# Minibinder mutations against a YokE-like PH domain

This site asks a binder to bury exposed hydrophobic groups without stranding the polar and charged groups beside them. The target, a YokE-like PH domain-containing protein from Bacillota, presents a greasy loop next to strands bearing aromatic, amide and basic side chains.

Target sequence: MTFYEQMVPLLSNLLEIGETLKAPIYGTLLQKKRNYTFGYLGLSENAILVSLLQGDSKKLKGTNRIPFSSIQKTKVRKSLFPLQYILQIYLTDGDMIKFRISKKVYGFATQEENLDIFLNKMKTYT

Starting binder, a helical chain of 66 residues: ESIEELIKEASKYSTKEQLEKVLKAMAKSPEYKGYSREELAFDLIVQVNILYGPEEAKKVKKILEQ

Predicted complex (target, then binder):
């Protein structure tokens, strides 16, 4: 089983009854003190789904489900690096979650198509 | 050369001088305010790994360490 074959199962575990998984992508959670956590992101009808990985391994580090109802606003901008986007999700409780997501990912052919869908959804909360 | 063009072809750069130019360009960016050289080099290697794969990232890492 390839590294990306676990993406759909790990994200699907975060679905609620009646939901479907959309736009699975690989990305990086940007944390304090320039720490990096790699993971999978996806969309359901009601939430952003996040599965964080231990290093670049297949082992799950943690999960997060971000209901759209908890989103105050988002900002999407191009990174300094080519083919990279910075996604900032501002939550109603005042927290902010920041991802760096490449339009192109070595070994994952559907990344660009899925990222377009993902970012178009995010831009509806500006 | 723009920083985007330098980074885009980073995996093809075979000299420490070329990679050091990329690190200097990154350091001037607001995106990397306060980063140490070690932190800049690490992020460059991460980006090459994501875009071009682990073998290209390993090459860049070895060049930066010489």
């Amino acid at each position: 089983m390839t590294f990306y074959e676990q993406m759909v199962p790990l994200l699907s575990n975060l679905l609620e009854i009646g939901e479907t998984l959309k736009a699975p992508i690989y990305g990086t959670l940007l944390q304090k003190k320039r720490n990096y956590t790699f993971g999978y992101l996806g969309l359901s009808e009601n939430a952003i789904l996040v599965s964080l990985l231990q290093g670049d391994s297949k082992k799950l580090k943690g999960t997060n489900r971000i209901p759209f109802s908890s989103i105050q606003k988002t900002k999407v901008r191009k990174s300094l690096f080519p083919l990279q986007y910075i996604l900032q999700i501002y939550l109603t409780d005042g927290d902010m979650i920041k991802f760096r997501i490449s339009k192109k990912v070595y070994g994952f052919a559907t990344q660009e198509e899925n990222l377009d869908i993902f970012l178009n959804k995010m831009k509806t909360y500006t | 050369e723009s920083i985007e063009e330098l980074i885009k072809e980073a995996s093809k750069y075979s000299t420490k001088e070329q990679l050091e130019k990329v690190l200097k360009a990154m350091a001037k960016s607001p995106e990397y305010k306060g980063y140490s050289r070690e932190e800049l080099a690490f992020d460059l290697i991460v980006q090459v790994n994501i875009l071009y794969g682990p073998e290209e990232a390993k090459k860049v890492k070895k060049i930066l360490e010489q």

All structures and binding effects here are computed estimates; none has been measured. Each variant is built on and compared with the incumbent, the best design so far. Mutations are always in the binder.

## Y35->I and Q47->A

Binder loop residue Y35 grazes target R34 and Y36, while Q47, in helix 3, rests on target F81 and R100 and hydrogen-bonds to Q84. The pair is predicted to be deleterious. I35 packs against R34, but A47 keeps only F81, and binder E31 loses its bond to target S79. Alanine's lack of reach and polarity may explain the loss.

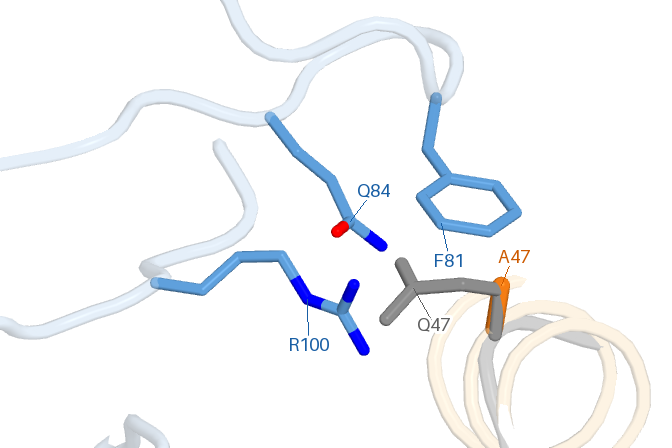
Q47->A beside target F81, Q84 and R100, with the old side chain gray, the new one orange and target residues blue. Only one of the repeated predictions is pictured each time, with dashes for its possible hydrogen bonds; the description keeps to bonds found in a majority of the models.

## E4->Y, E31->P and L51->Y

Binder E4 in helix 1 skims target P82, loop residue E31 hydrogen-bonds to target S79 and the L80 backbone, and L51 in helix 3 meets target L83 and K104. This variant comes out far behind in the prediction, with no reliable pose. Proline removes the carboxylate and constrains the loop, a possible cause that cannot be separated from the tyrosines.

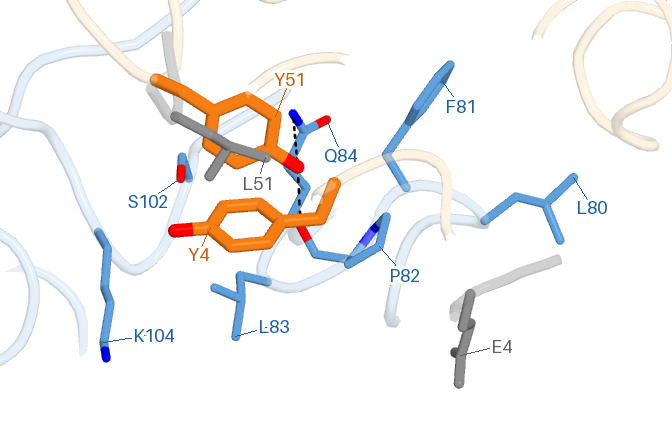
L51->Y and E4->Y near target F81, P82, L83 and K104.

## D43->M and L44->I

In helix 3, binder D43 packs against and hydrogen-bonds to target Y36 and forms a salt bridge with R100; L44 touches target F81. The change is predicted to be severely damaging, and the binder's placement becomes uncertain. Methionine cannot replace those polar interactions, though the branched isoleucine might also fit poorly.

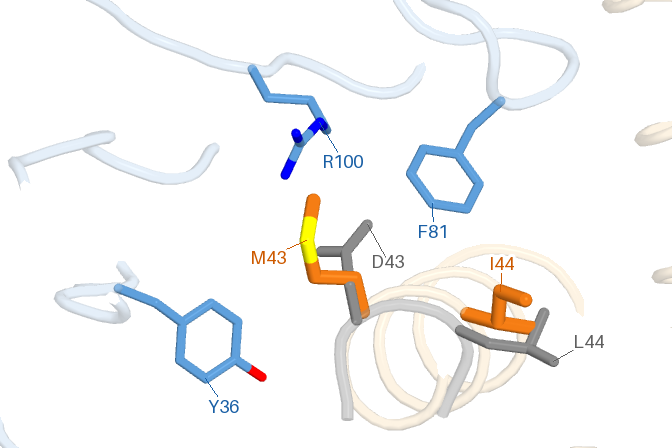
D43->M and L44->I with target Y36, F81 and R100.

## I7->F and L51->Y

Binder I7, in helix 1, lies against target F81 and P82, and L51 against target L83 and K104. These mutations are predicted to be beneficial, and both enter the incumbent. F7 keeps the same partners. Y51 packs on F81, P82 and K104 and hydrogen-bonds to Q84 and the P82 backbone. Rings plausibly cover this loop better, with the hydroxyl satisfying its polar edge, but neither mutation is isolated. Evidently Y51 alone does not explain the earlier setback.

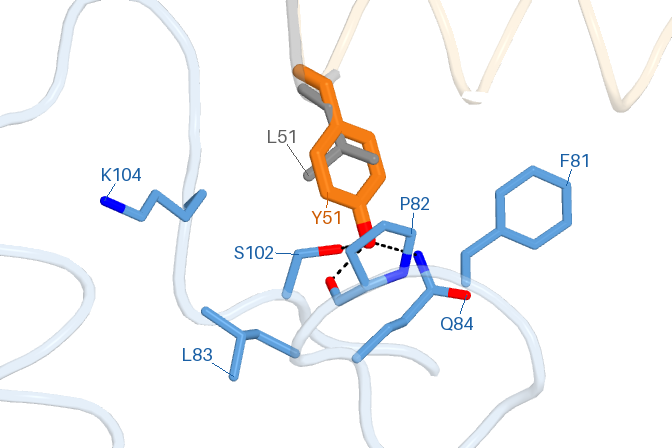
L51->Y among target F81, P82, Q84 and K104.

## E4->A, I45->T and K59->R

Binder E4 now packs on target P82; I45 in helix 3 and K59 in helix 4 have no lasting target contact. The set is predicted to be neutral and is not kept. A4 retains P82 and adds a backbone hydrogen bond to target L80, while T45 and R59 stay uninvolved. Binder Y51 gains target S102 and binder Y32 loses target F81, so small changes may cancel.

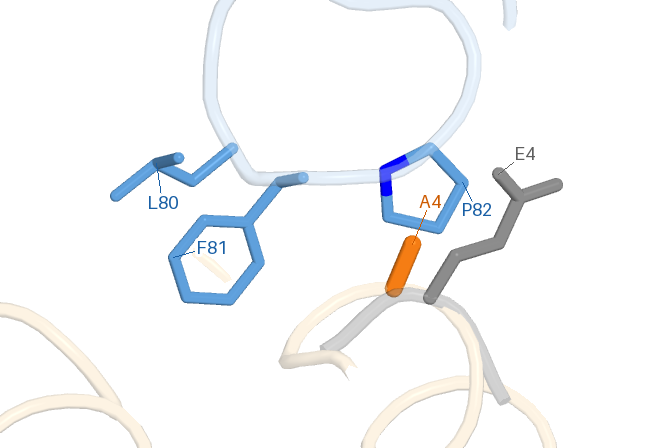
E4->A beside target L80, F81 and P82.

## E31->K and Y35->F

In the incumbent's loop, E31 leans on target L80 and Y35 on target R34. The prediction puts this variant far behind and cannot place it with confidence. Reversing the charge near target R77 and K78 could be repulsive, although losing the tyrosine hydroxyl may also matter.

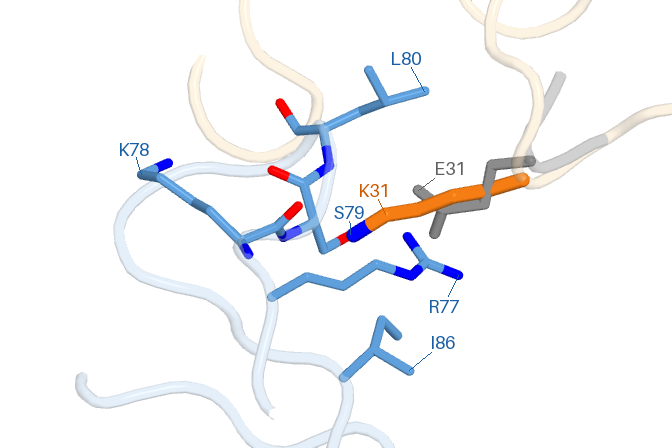
E31->K, overlaid on the incumbent's pose, near target R77, K78, S79 and L80.

## E31->Y, Q47->W and I50->Y

Binder E31 touches target L80, Q47 meets target F81 and bonds to Q84, and I50 in helix 3 makes a backbone-to-backbone hydrogen bond with target Y106. Together the mutations are predicted to be highly deleterious. No dependable pose emerges; the large rings may crowd the interface.

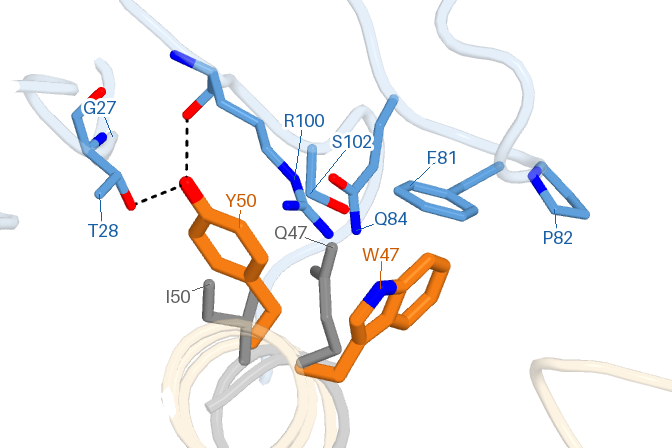
I50->Y and Q47->W near target T28, F81, Q84 and R100.

## Y32->H and K33->L

Binder loop residue Y32 covers target L80 and F81, while K33 only brushes target R34. The variant comes out behind in the prediction. H32 keeps F81 but loses L80, and L33 remains peripheral. Binder F42 also loses target Y36, although binder E31 and Y51 gain packing on target S79 and Q84, respectively. The smaller, more polar histidine probably shields the hydrophobic loop less well.

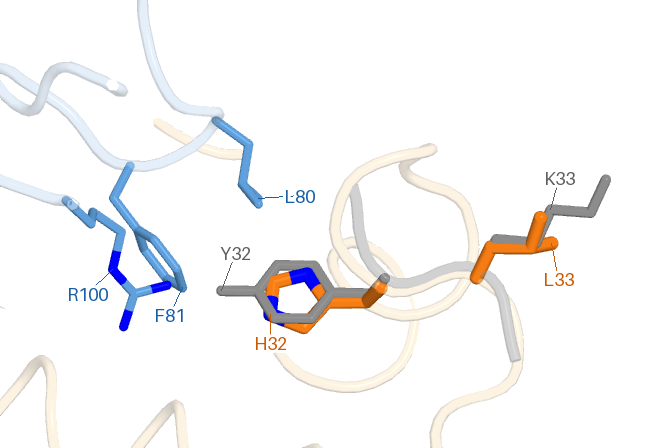
Y32->H and K33->L with target L80, F81 and R100.

## E31->D, E39->A and I50->E

Binder E31 contacts target L80, E39 in helix 3 packs and forms a salt bridge with target R34, and I50 bonds to the target Y106 backbone. This combination is predicted to be damaging. D31 finds a salt bridge with target R77, and E50 keeps its backbone bond while touching target Y26 and bonding to S102. However, A39 scarcely reaches R34, and binder Y51 trades target P82 for L83. The new polar contacts apparently fail to repay these losses.

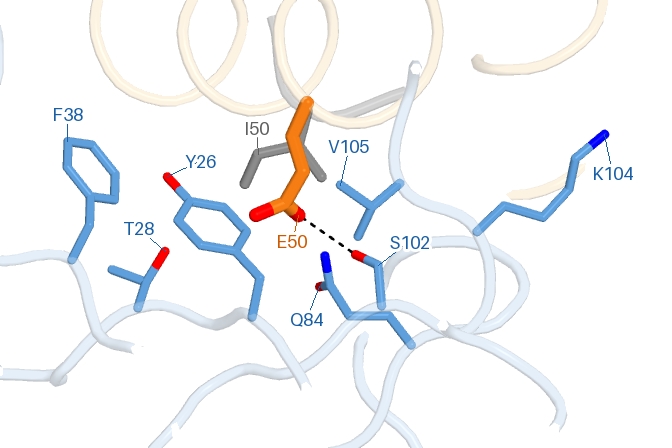
I50->E near target Y26, S102 and K104.

## S29->W, Y35->N and P54->D

Binder loop residues S29 and Y35 respectively graze target L80 and pack on target R34; P54, in helix 4, sits against target Y106. The predicted effect is strongly deleterious, leaving no trustworthy pose. Replacing ring contacts with small polar groups could cost packing, and tryptophan may not fit.

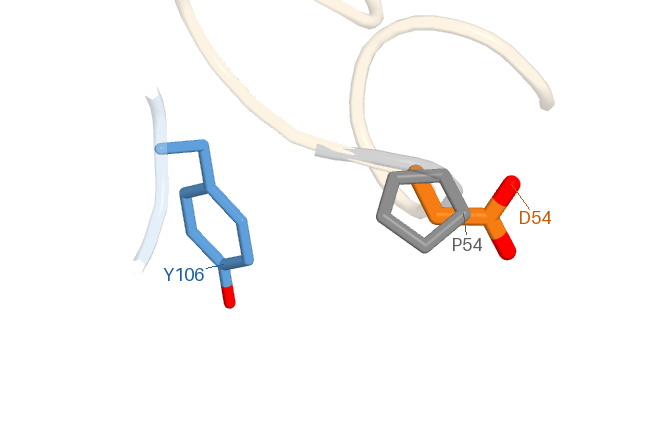
P54->D, overlaid on the incumbent's pose, beside target Y106.

## S29->D and Y51->F

Binder S29 lightly touches target L80, while Y51 contacts target F81, P82 and K104 and bonds to Q84 and the P82 backbone. In the prediction, this pair falls behind. D29 packs on L80 and binder Y35 gains a bond to the target K33 backbone, but F51 packs only on target S102 and K104. Without a hydroxyl it loses the hydrogen bonds that probably hold the ring against the loop, though D29 may share the blame.

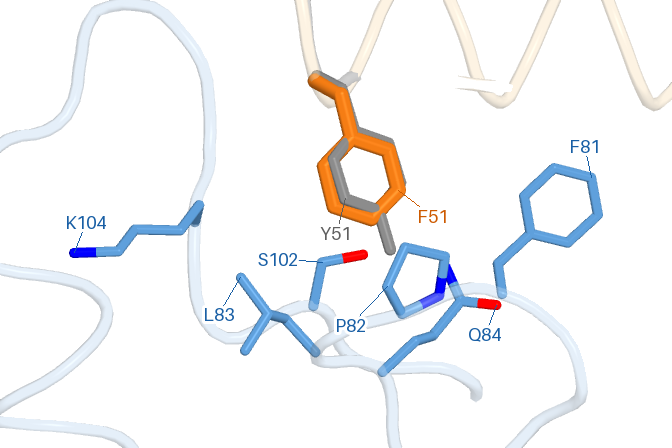
Y51->F among target P82, Q84, S102 and K104.

## Q47->E, I50->N and G53->A

Binder Q47 engages target F81 and Q84, I50 bonds to the target Y106 backbone, and loop residue G53 skims Y106. A large deleterious effect is predicted, and the binder shifts. E47 still bonds to Q84 and gains a salt bridge with target R100, N50 bonds to target T28 and the R100 backbone, and A53 grazes target Y26. The Y106 bond disappears, as do binder V46's contact with target F38 and binder Y51's bond to target P82. The new pairings seem a poor substitute for the original fit.

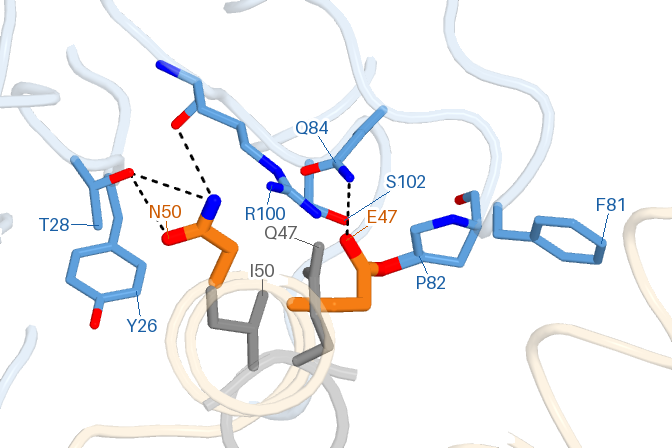
I50->N and Q47->E near target T28, Q84 and R100.

## V46->K, I50->G and Y52->L

Along helix 3, binder V46 rests on target Y36 and F38, I50 bonds to the target Y106 backbone, and Y52 brushes Y106. The variant trails by a wide margin in the prediction, with its pose unresolved. Lysine would bring positive charge near target R100, and glycine may loosen the helix.

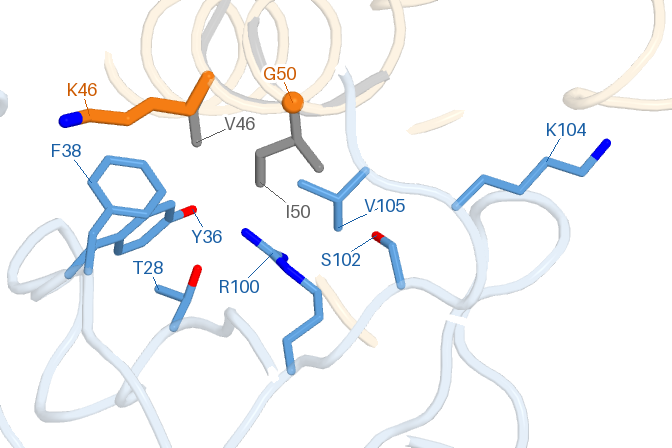
I50->G and V46->K near target Y36, F38 and R100.

## I50->F, Y51->Q and Y52->F

Binder I50 bonds to the target Y106 backbone, Y51 engages target F81, P82, Q84 and K104, and Y52 skims Y106. These mutations are predicted to be very damaging. F50 keeps the backbone bond and spreads over target Y26, G27, T28 and S102, while F52 stays marginal. Q51 merely grazes P82, Q84 and Y106, suggesting that polarity without a ring is insufficient here.

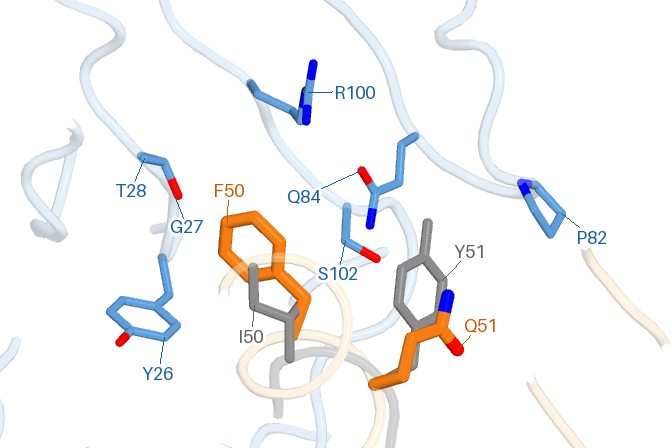
I50->F and Y51->Q near target Y26, T28, P82 and Q84.

## F7->Y, K33->E and V46->F

Binder F7 packs on target F81 and P82, K33 brushes target R34, and V46 meets target Y36 and F38. The prediction ranks this set far behind and offers no secure placement. Phenylalanine may overfill valine's space, or the added hydroxyl may be buried unpaired.

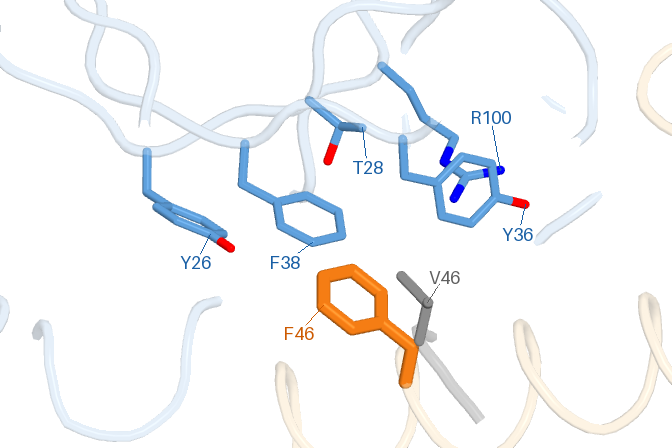
V46->F near target Y36, F38 and R100.

## I3->L, E31->F and E39->G

Binder I3 in helix 1 contacts target L80 and F81, E31 touches L80, and E39 pairs with target R34. The result is predicted to be strongly deleterious, and the binding geometry is uncertain. Removing acids from beside a basic surface is a plausible cause, as is glycine in a helix.

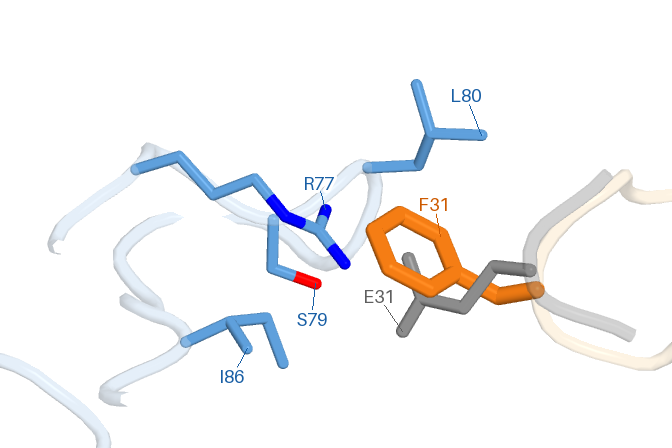
E31->F near target R77, S79 and L80.

## Q47->L and I50->V

Binder Q47 packs on target F81 and bonds to Q84, while I50 bonds to the target Y106 backbone. The pair comes out far behind in the prediction. L47 packs on F81 and target R100, and V50 keeps the backbone bond. Losing the bond to Q84 may leave that amide unsatisfied, though the contacts do not fully explain so large a drop.

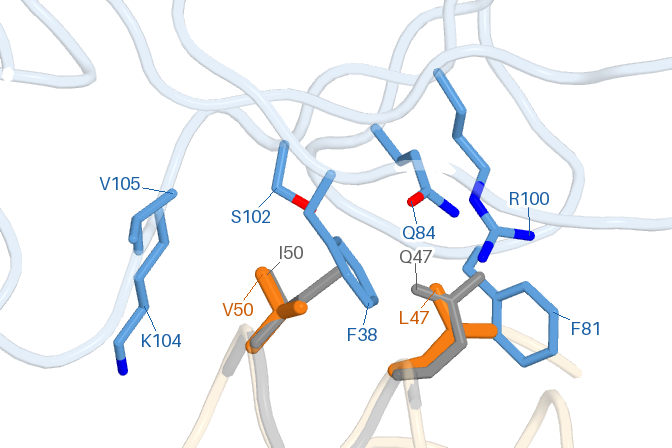
I50->V and Q47->L near target F81, Q84 and R100.

## I3->F, E4->A and K58->Q

Binder I3 lies on target L80 and F81, E4 on target P82, and K58 in helix 4 has no persistent target contact. The set is predicted to be highly advantageous and becomes the incumbent. F3 and A4 keep their predecessors' partners, and Q58 stays uninvolved. Binder M26 gains target L80, binder E31 moves its packing from L80 to target S79, and binder Y51 gains target S102. Fuller coverage of the loop by F3 is a reasonable inference, since A4 also appears in a neutral variant, but no mutation is isolated.

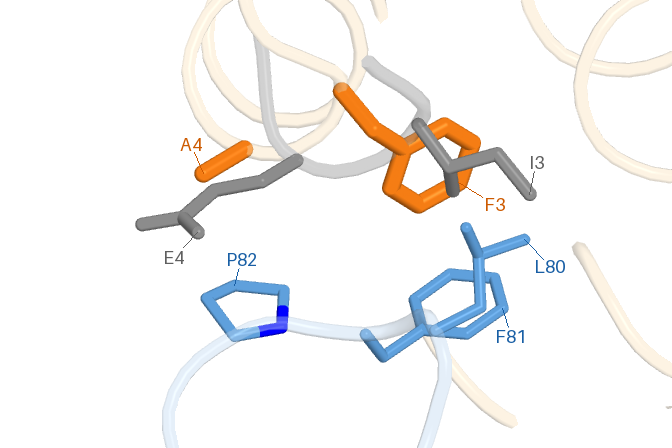
I3->F and E4->A beside target L80, F81 and P82.

## The resulting design

The best design carries I3->F, E4->A, I7->F, L51->Y and K58->Q. It comes out far ahead of the start in the prediction, with a confidently modelled interface.

Final binder sequence: ESFAELFKEASKYSTKEQLEKVLKAMAKSPEYKGYSREELAFDLIVQVNIYYGPEEAQKVKKILEQ

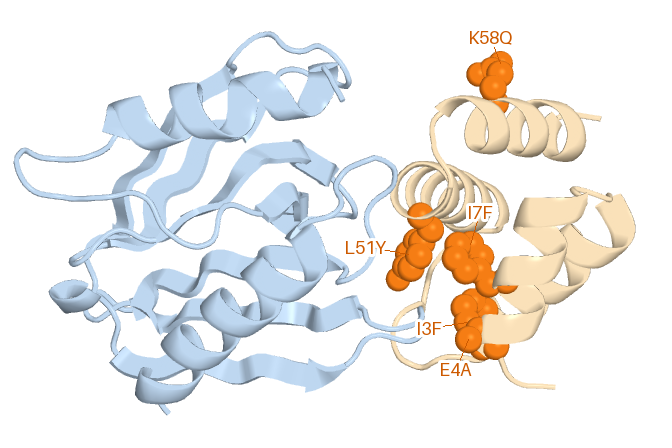
The final complex, with the target pale blue, the binder pale orange and side chains that differ from the start as orange spheres.

## What the predictions favor

The predictions favor hydrophobic cover for target L80, F81 and P82, supplied by binder F3, F7 and Y32 with help from A4, M26 and L44. Binder position 51 appears to need both a ring and a hydroxyl: in the final model, Y51 packs against that loop and hydrogen-bonds to the target P82 backbone and S102.

Around this core, they favor keeping the polar partners: binder E31 for target S79 and the L80 backbone, E39 for target R34, D43 for target Y36 and R100, and the neutral amide of Q47 for target Q84. Modest hydrophobic side chains suit the rest, with binder V46 on target F38, P54 on target Y106, and I50 on target Y26 while bonding to the Y106 backbone.

The changes to avoid are removing those acids, adding positive charge near the target's arginines, and placing large rings at binder positions 46, 47 or 50. Every variant altering position 31, 47 or 50 falls behind in the prediction, even when it gains a salt bridge. Because the mutations come in groups, each single-position preference remains an inference.